A minibinder against the endoribonuclease YbeY

The surface that the binder covered on YbeY, an endoribonuclease from Paenarthrobacter aurescens, was built from helices, strands and their connecting loops. Leucine, valine and methionine side chains formed a nonpolar patch, with many acidic residues around it. All structures and effects on binding described here were computed, and none was tested by experiment.

Target sequence: MSIEVNNESGVVVDEAQLVTLSRFIFERLYIHPQAELSILLVDEPAMEKLHIELMDEPGATDVLSVPMDELTPGTPEKPTPQGMLGDIAICPQVAEVQARNAGHPTQDEMLLLTTHGILHLLGFDHAEPEEKEEMFGLQRELLSEFLGKDAPMETMQ

Starting binder sequence: PPEDVLRMRLRELFILADELRAQNPNIRRDVREVEIDGLPYVRVALYDAAKGSPDDPEAILFSVLYGAPIKAR

Computed backbone of the complex, before any changes:
């Protein structure tokens, strides 16, 4: 209930796995278990409309991240308070192309994009090389732990 | 005086924006970073260009505040 997935993309996705991954990330980063996250899966035309509406920029992207309460990772002693983490929009059609080019299943790409989006909502970024190393390192660690194997190859480019 | 922070899920924004534009061709969008109490936000507003600019409160149909930054990959 606090984590919600709405699939309006026309692509079959394992939505339950996205929820389970998100809860796993919340636990590892000491986010309040009732913190709210919404994941919206949309096709390319809808993603382009969102991109224009939110950023006044054309073109579909693979993931959009829209923070709300500016929450950051907690600690065991001081977990992140309850609040609205934010919204993530993902385009599975774009993810499918990226997954094919990278040689992994589309669902693995959906997990990558979900993780990436959640980390952005928590204030991580990759504009600077040190930030990029930290964010992508954490991304790999979370995904490999969740999957019980090496994380899928990062597809950002 | 301080105003209530309006928050809206992306799905809700998408639906509302589509409906407003279908009803009125003068609807425009204004997206800008704003600062409230020293913190950055992104204001997304839909306004009626026939009634004024996005700086005119009477032209605004609604506005929403999101945290900054909004990121696209």
């Amino acid at each position: 209930m606090s984590i919600e997935v709405n699939n309006e993309s026309g692509v079959v996705v394992d939505e339950a796995q996205l929820v389970t991954l998100s809860r796993f990330i919340f636990e590892r980063l000491y986010i309040h278990p009732q913190a709210e996250l919404s994941i919206l899966l949309v096709d390319e035309p809808a993603m382009e409309k969102l991109h224009i509406e939110l950023m006044d920029e054309p073109g579909a992207t693979d993931v959009l991240s829209v923070p709300m309460d500016e929450l950051t990772p907690g600690t065991p002693e001081k977990p992140t308070p309850q609040g609205m983490l934010g919204d993530i929009a993902i385009c599975p059609q774009v993810a499918e192309v990226q997954a094919r080019n990278a040689g992994h299943p589309t669902q693995d790409e959906m997990l990558l994009l979900t993780t990436h989006g959640i980390l952005h909502l928590l204030g991580f970024d990759h504009a600077e090389p040190e930030e990029k190393e930290e964010m992508f390192g954490l991304q790999r660690e979370l995904l490999s732990e969740f999957l019980g194997k090496d994380a899928p190859m990062e597809t950002m480019q | 005086p301080p105003e209530d922070v309006l928050r809206m899920r992306l799905r809700e924004l998408f639906i509302l924006a589509d409906e407003l534009r279908a009803q009125n061709p003068n609807i425009r969008r204004d997206v800008r970073e704003v600062e409230i109490d020293g913190l950055p936000y992104v204001r997304v507003a839909l306004y009626d260009a026939a009634k004024g600019s996005p700086d005119d409160p009477e032209a605004i149909l609604f506005s929403v505040l999101y945290g900054a930054p909004i990121k696209a990959r």

Each step was compared with the reference, the best design up to that point. The first was Leu13Tyr, in the binder's helix, where leucine only grazed target Glu53 and Leu54. The variant was predicted to bind more tightly and became the reference. Tyrosine lay against Glu53 and hydrogen-bonded to it, probably turning a marginal contact into a useful one.

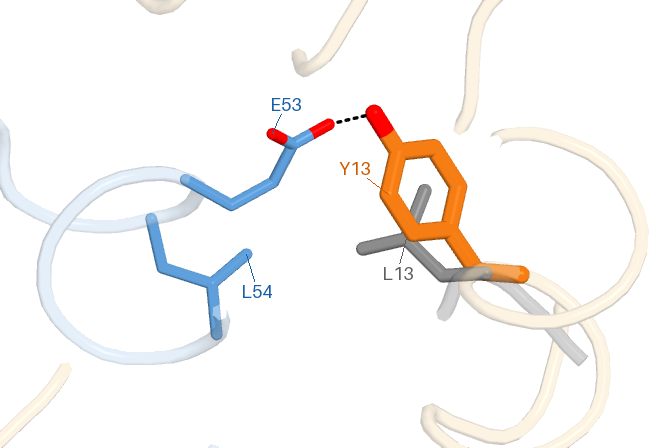
Leu13Tyr beside target Glu53 and Leu54, with the old side chain gray, the new one orange and target residues blue. Here and below, any dashes link polar atoms that lie close in one sampled model; some don't hold up in repeat predictions, and the text doesn't count them.

Val31Pro changed a residue of the binder's first strand that rested on target Leu54. It was predicted to weaken binding, and valine stayed. Proline touched both Leu54 and Met55 of the target, but it lacks an amide hydrogen and may have suited the strand poorly.

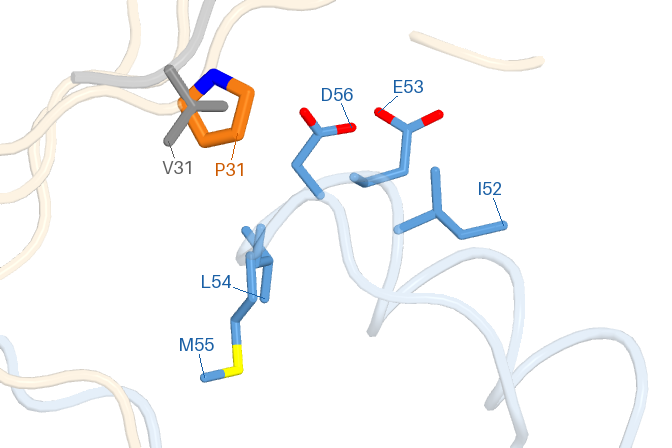
Val31Pro with the target stretch from Ile52 to Asp56.

The next step combined Phe14Leu and Gly67Pro. In the binder's helix, Phe14 contacted target Lys49, Leu50 and Glu53, while Gly67, in the third strand, shared a backbone hydrogen bond with target Pro67. Introducing the pair decreased the predicted affinity, and it was set aside. Leucine retained Lys49 and Leu50 as partners; the new proline met target Pro67, Met68 and Glu70 but lost the hydrogen bond. This step alone could not apportion the loss.

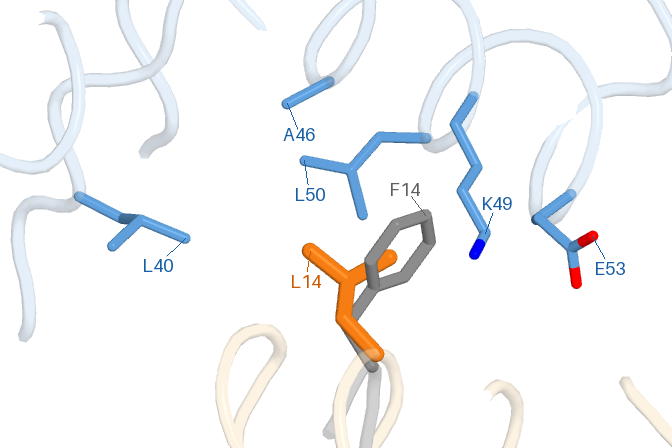
Phe14Leu, one mutation of the pair, near target Lys49, Leu50 and Glu53.

Phe14Leu was then made alone, removing the same ring from target Lys49, Leu50 and Glu53. Carrying it, the binder was expected to attach slightly more firmly, and it became the reference. Leucine gave up Glu53, while binder Leu10 shifted from target Leu54 to Leu50, perhaps a better fit. The preceding loss therefore pointed to Gly67Pro, plausibly through its missing backbone bond.

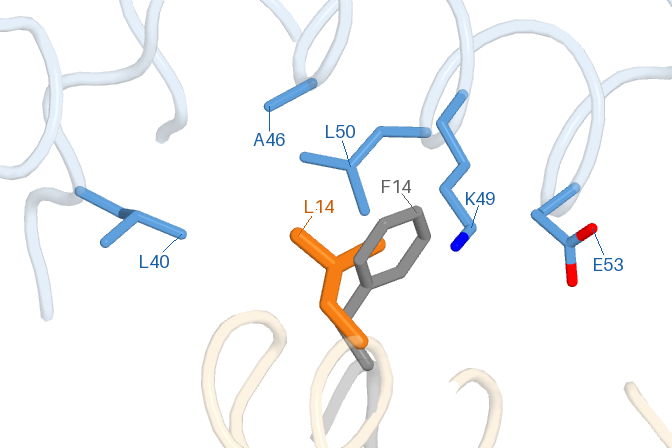
Phe14Leu among target Leu40, Ala46, Lys49, Leu50 and Glu53.

Pro69Asn altered a binder loop residue that only brushed target Ser65 and Pro67. Predicted binding was slightly looser, so proline was retained. Asparagine stayed peripheral, adding a faint contact with target Glu70. Its contacts did not explain the difference, though proline may have steadied the loop.

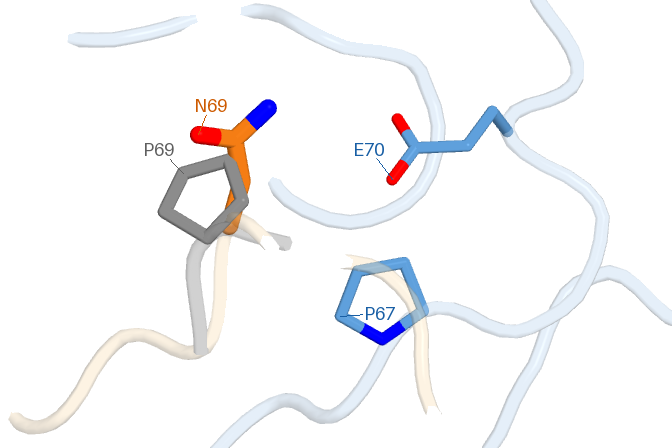
Pro69Asn near target Pro67 and Glu70.

Arg73Val replaced the binder's last residue, which formed salt bridges with target Asp62 and Glu154, hydrogen-bonded to Thr155 and lay against Val63, His116 and Met156. The mutation had no appreciable effect on computed binding and was not kept. Valine lost the salt bridges but preserved backbone bonds to target Thr61 and Val63 and added another to Asp62, which may have compensated.

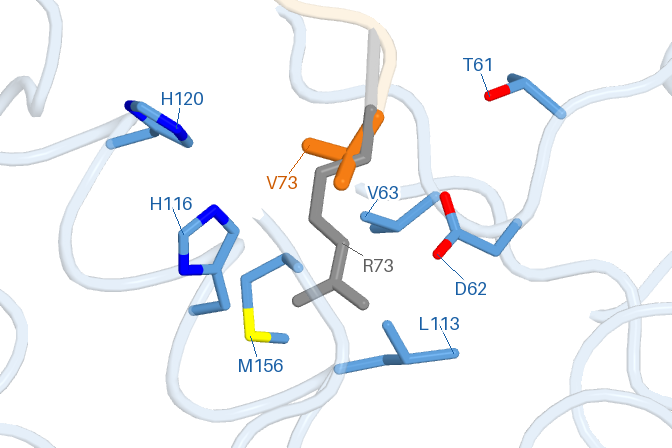
Arg73Val with target Thr61, Asp62, Val63, His116 and Met156.

Arg73Lys exchanged the same arginine, paired with target Asp62 and Glu154, for a shorter cation. Introducing it left the predicted affinity about the same, and arginine remained. Lysine made neither salt bridge and reached target His126 and Gln157 instead. Arginine, valine and lysine all bonded to the backbone of target Val63, suggesting that the main chain mattered most here.

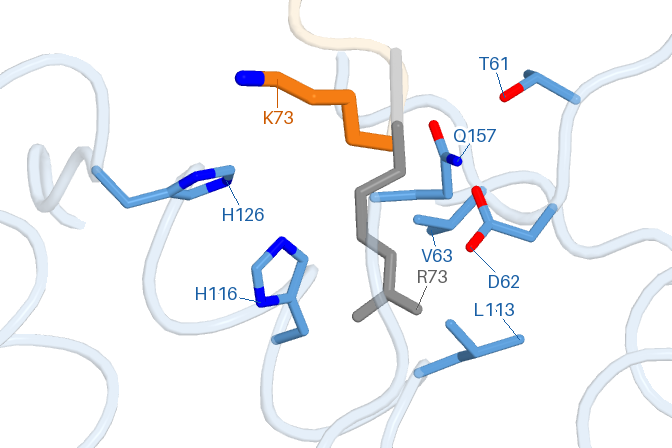
Arg73Lys with target Asp62, Val63, His116, His126 and Gln157.

Val31Tyr returned to the strand position over target Leu54. With tyrosine there, the binder was expected to hold slightly less firmly, and the reference stood. The ring reached target Met55 as well as Leu54, as proline had, so that added contact seemed insufficient by itself.

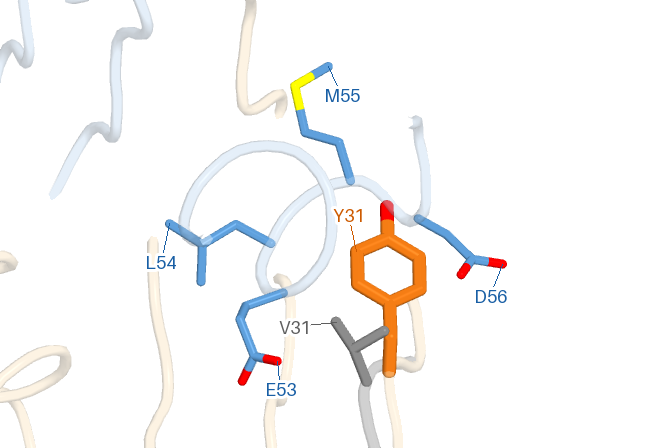
Val31Tyr beside target Glu53, Leu54, Met55 and Asp56.

Arg21Asp reversed a charge in the binder's helix, where arginine paired with target Glu53 but sat near the like-charged Lys49. Predicted binding was on par with the reference, which was retained. Aspartate paired with Lys49 and sat near Glu53, apparently trading one balance of attraction and repulsion for another.

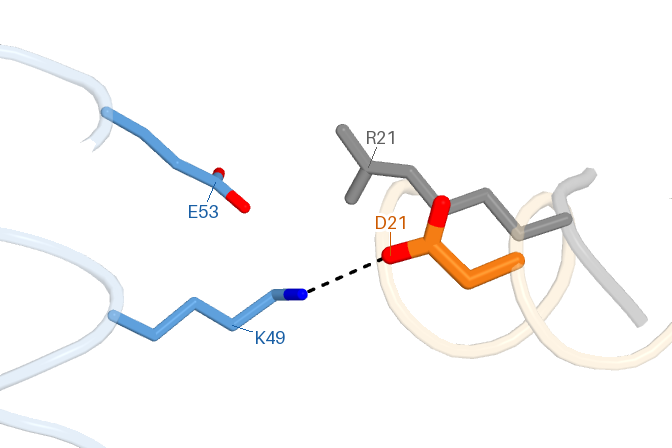
Arg21Asp with target Lys49 and Glu53.

Leu10Met changed a helix residue of the binder seated against target Leu50, Val66 and Asp87, its backbone bonded to Asp87. The mutation weakened modelled binding and was dropped. Methionine kept that bond and spread to target Leu40, Leu54, Ile88 and Ala89, but left Val66. Wider contact was probably a poor substitute for the compact fit of leucine.

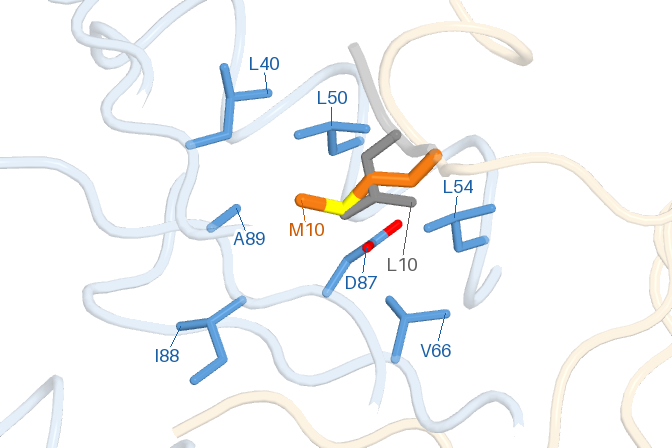
Leu10Met among target Leu40, Leu50, Leu54, Val66 and Asp87.

Arg9Ile affected the adjacent binder loop residue, which formed salt bridges with target Glu36 and Asp87 and leaned on Ser38. Introducing isoleucine lowered the predicted affinity, so arginine stayed. The new side chain scarcely reached target Ser38, Met84 and Asp87, and the loss of charge pairing was the likely cost.

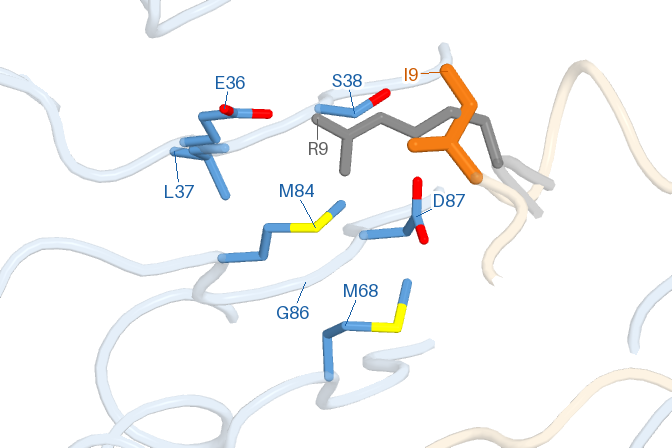
Arg9Ile near target Glu36, Ser38, Met84 and Asp87.

Leu10His placed an imidazole where leucine met target Leu50, Val66 and Asp87. Carrying it, the binder was expected to attach far less firmly, and leucine was kept. Histidine touched target Leu40 and Leu50 and gained a hydrogen bond to Asp87, but, like methionine, it lost Val66. Binder Arg9 also lost its salt bridge to Asp87. A polar ring probably suited this largely nonpolar site poorly and disturbed the neighbouring ion pair.

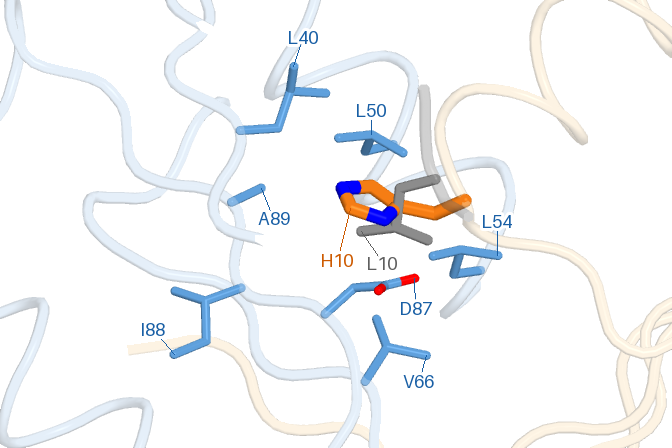
Leu10His among target Leu40, Leu50, Val66 and Asp87.

Val31Arg and Gly67Pro were made together, replacing the valine on target Leu54 and the glycine bonded to the backbone of target Pro67. The variant was predicted to bind more tightly and became the reference. Arginine lay along target Leu54 and Met55 and hydrogen-bonded to the Leu54 backbone, while proline again exchanged a backbone bond for contact with target Pro67, Met68 and Glu70. Only Arg31 distinguished this design from the earlier Phe14Leu and Gly67Pro variant, so arginine appeared to supply the gain, perhaps through a hydrogen bond that neither proline nor tyrosine had made at that position. Whether Gly67Pro helped alongside it remained unknown.

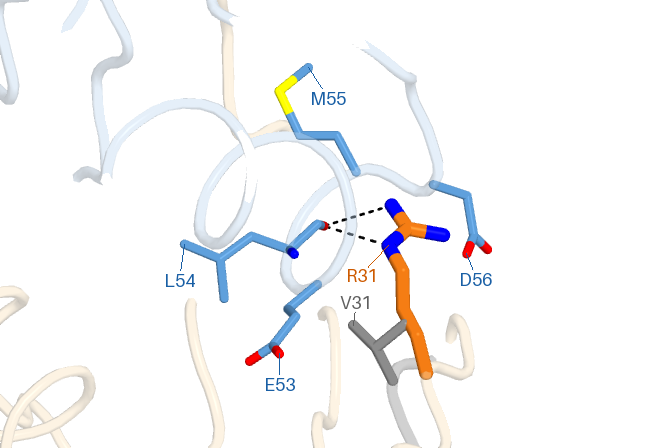
Val31Arg beside target Glu53, Leu54, Met55 and Asp56.

Ile70Val shortened a binder loop residue nestled against target Met55, Leu64 and Val66. It was predicted to weaken binding greatly and was not adopted. Valine left that patch for target His120 and formed a backbone bond to Ser65, which binder Lys71 lost. The loop seemed to have slipped out of register without its larger nonpolar anchor.

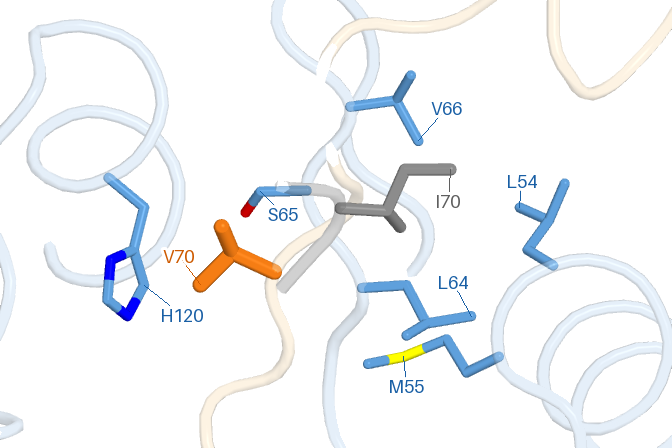
Ile70Val with target Met55, Leu64, Ser65, Val66 and His120.

The best design overall carried Leu13Tyr, Phe14Leu, Val31Arg and Gly67Pro, and its predicted binding was far better than that of the start.

Final binder sequence: PPEDVLRMRLREYLILADELRAQNPNIRRDRREVEIDGLPYVRVALYDAAKGSPDDPEAILFSVLYPAPIKAR

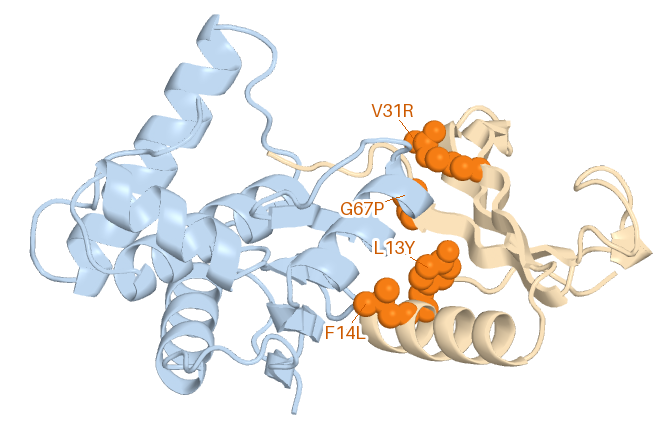
The final complex, with the target pale blue, the binder pale orange and the side chains that differ from the start as orange spheres.

Against this surface, the predictions favored branched nonpolar anchors at binder Leu10 and Ile70, both touching target Val66, and a cation at binder position 9 facing target Glu36 and Asp87. They also favored side chains that combined packing with a hydrogen bond, namely binder Tyr13 on target Glu53 and binder Arg31 on target Leu54, the latter tested only with Gly67Pro. Within the binder, leucine was slightly preferred to phenylalanine at position 14 and proline to asparagine at 69, while positions 21 and 73 tolerated the substitutions tried. The predictions argued against methionine and especially histidine at 10, a shorter side chain at 70, loss of the charge at 9, proline or, more mildly, tyrosine at 31, and proline at 67 without Arg31.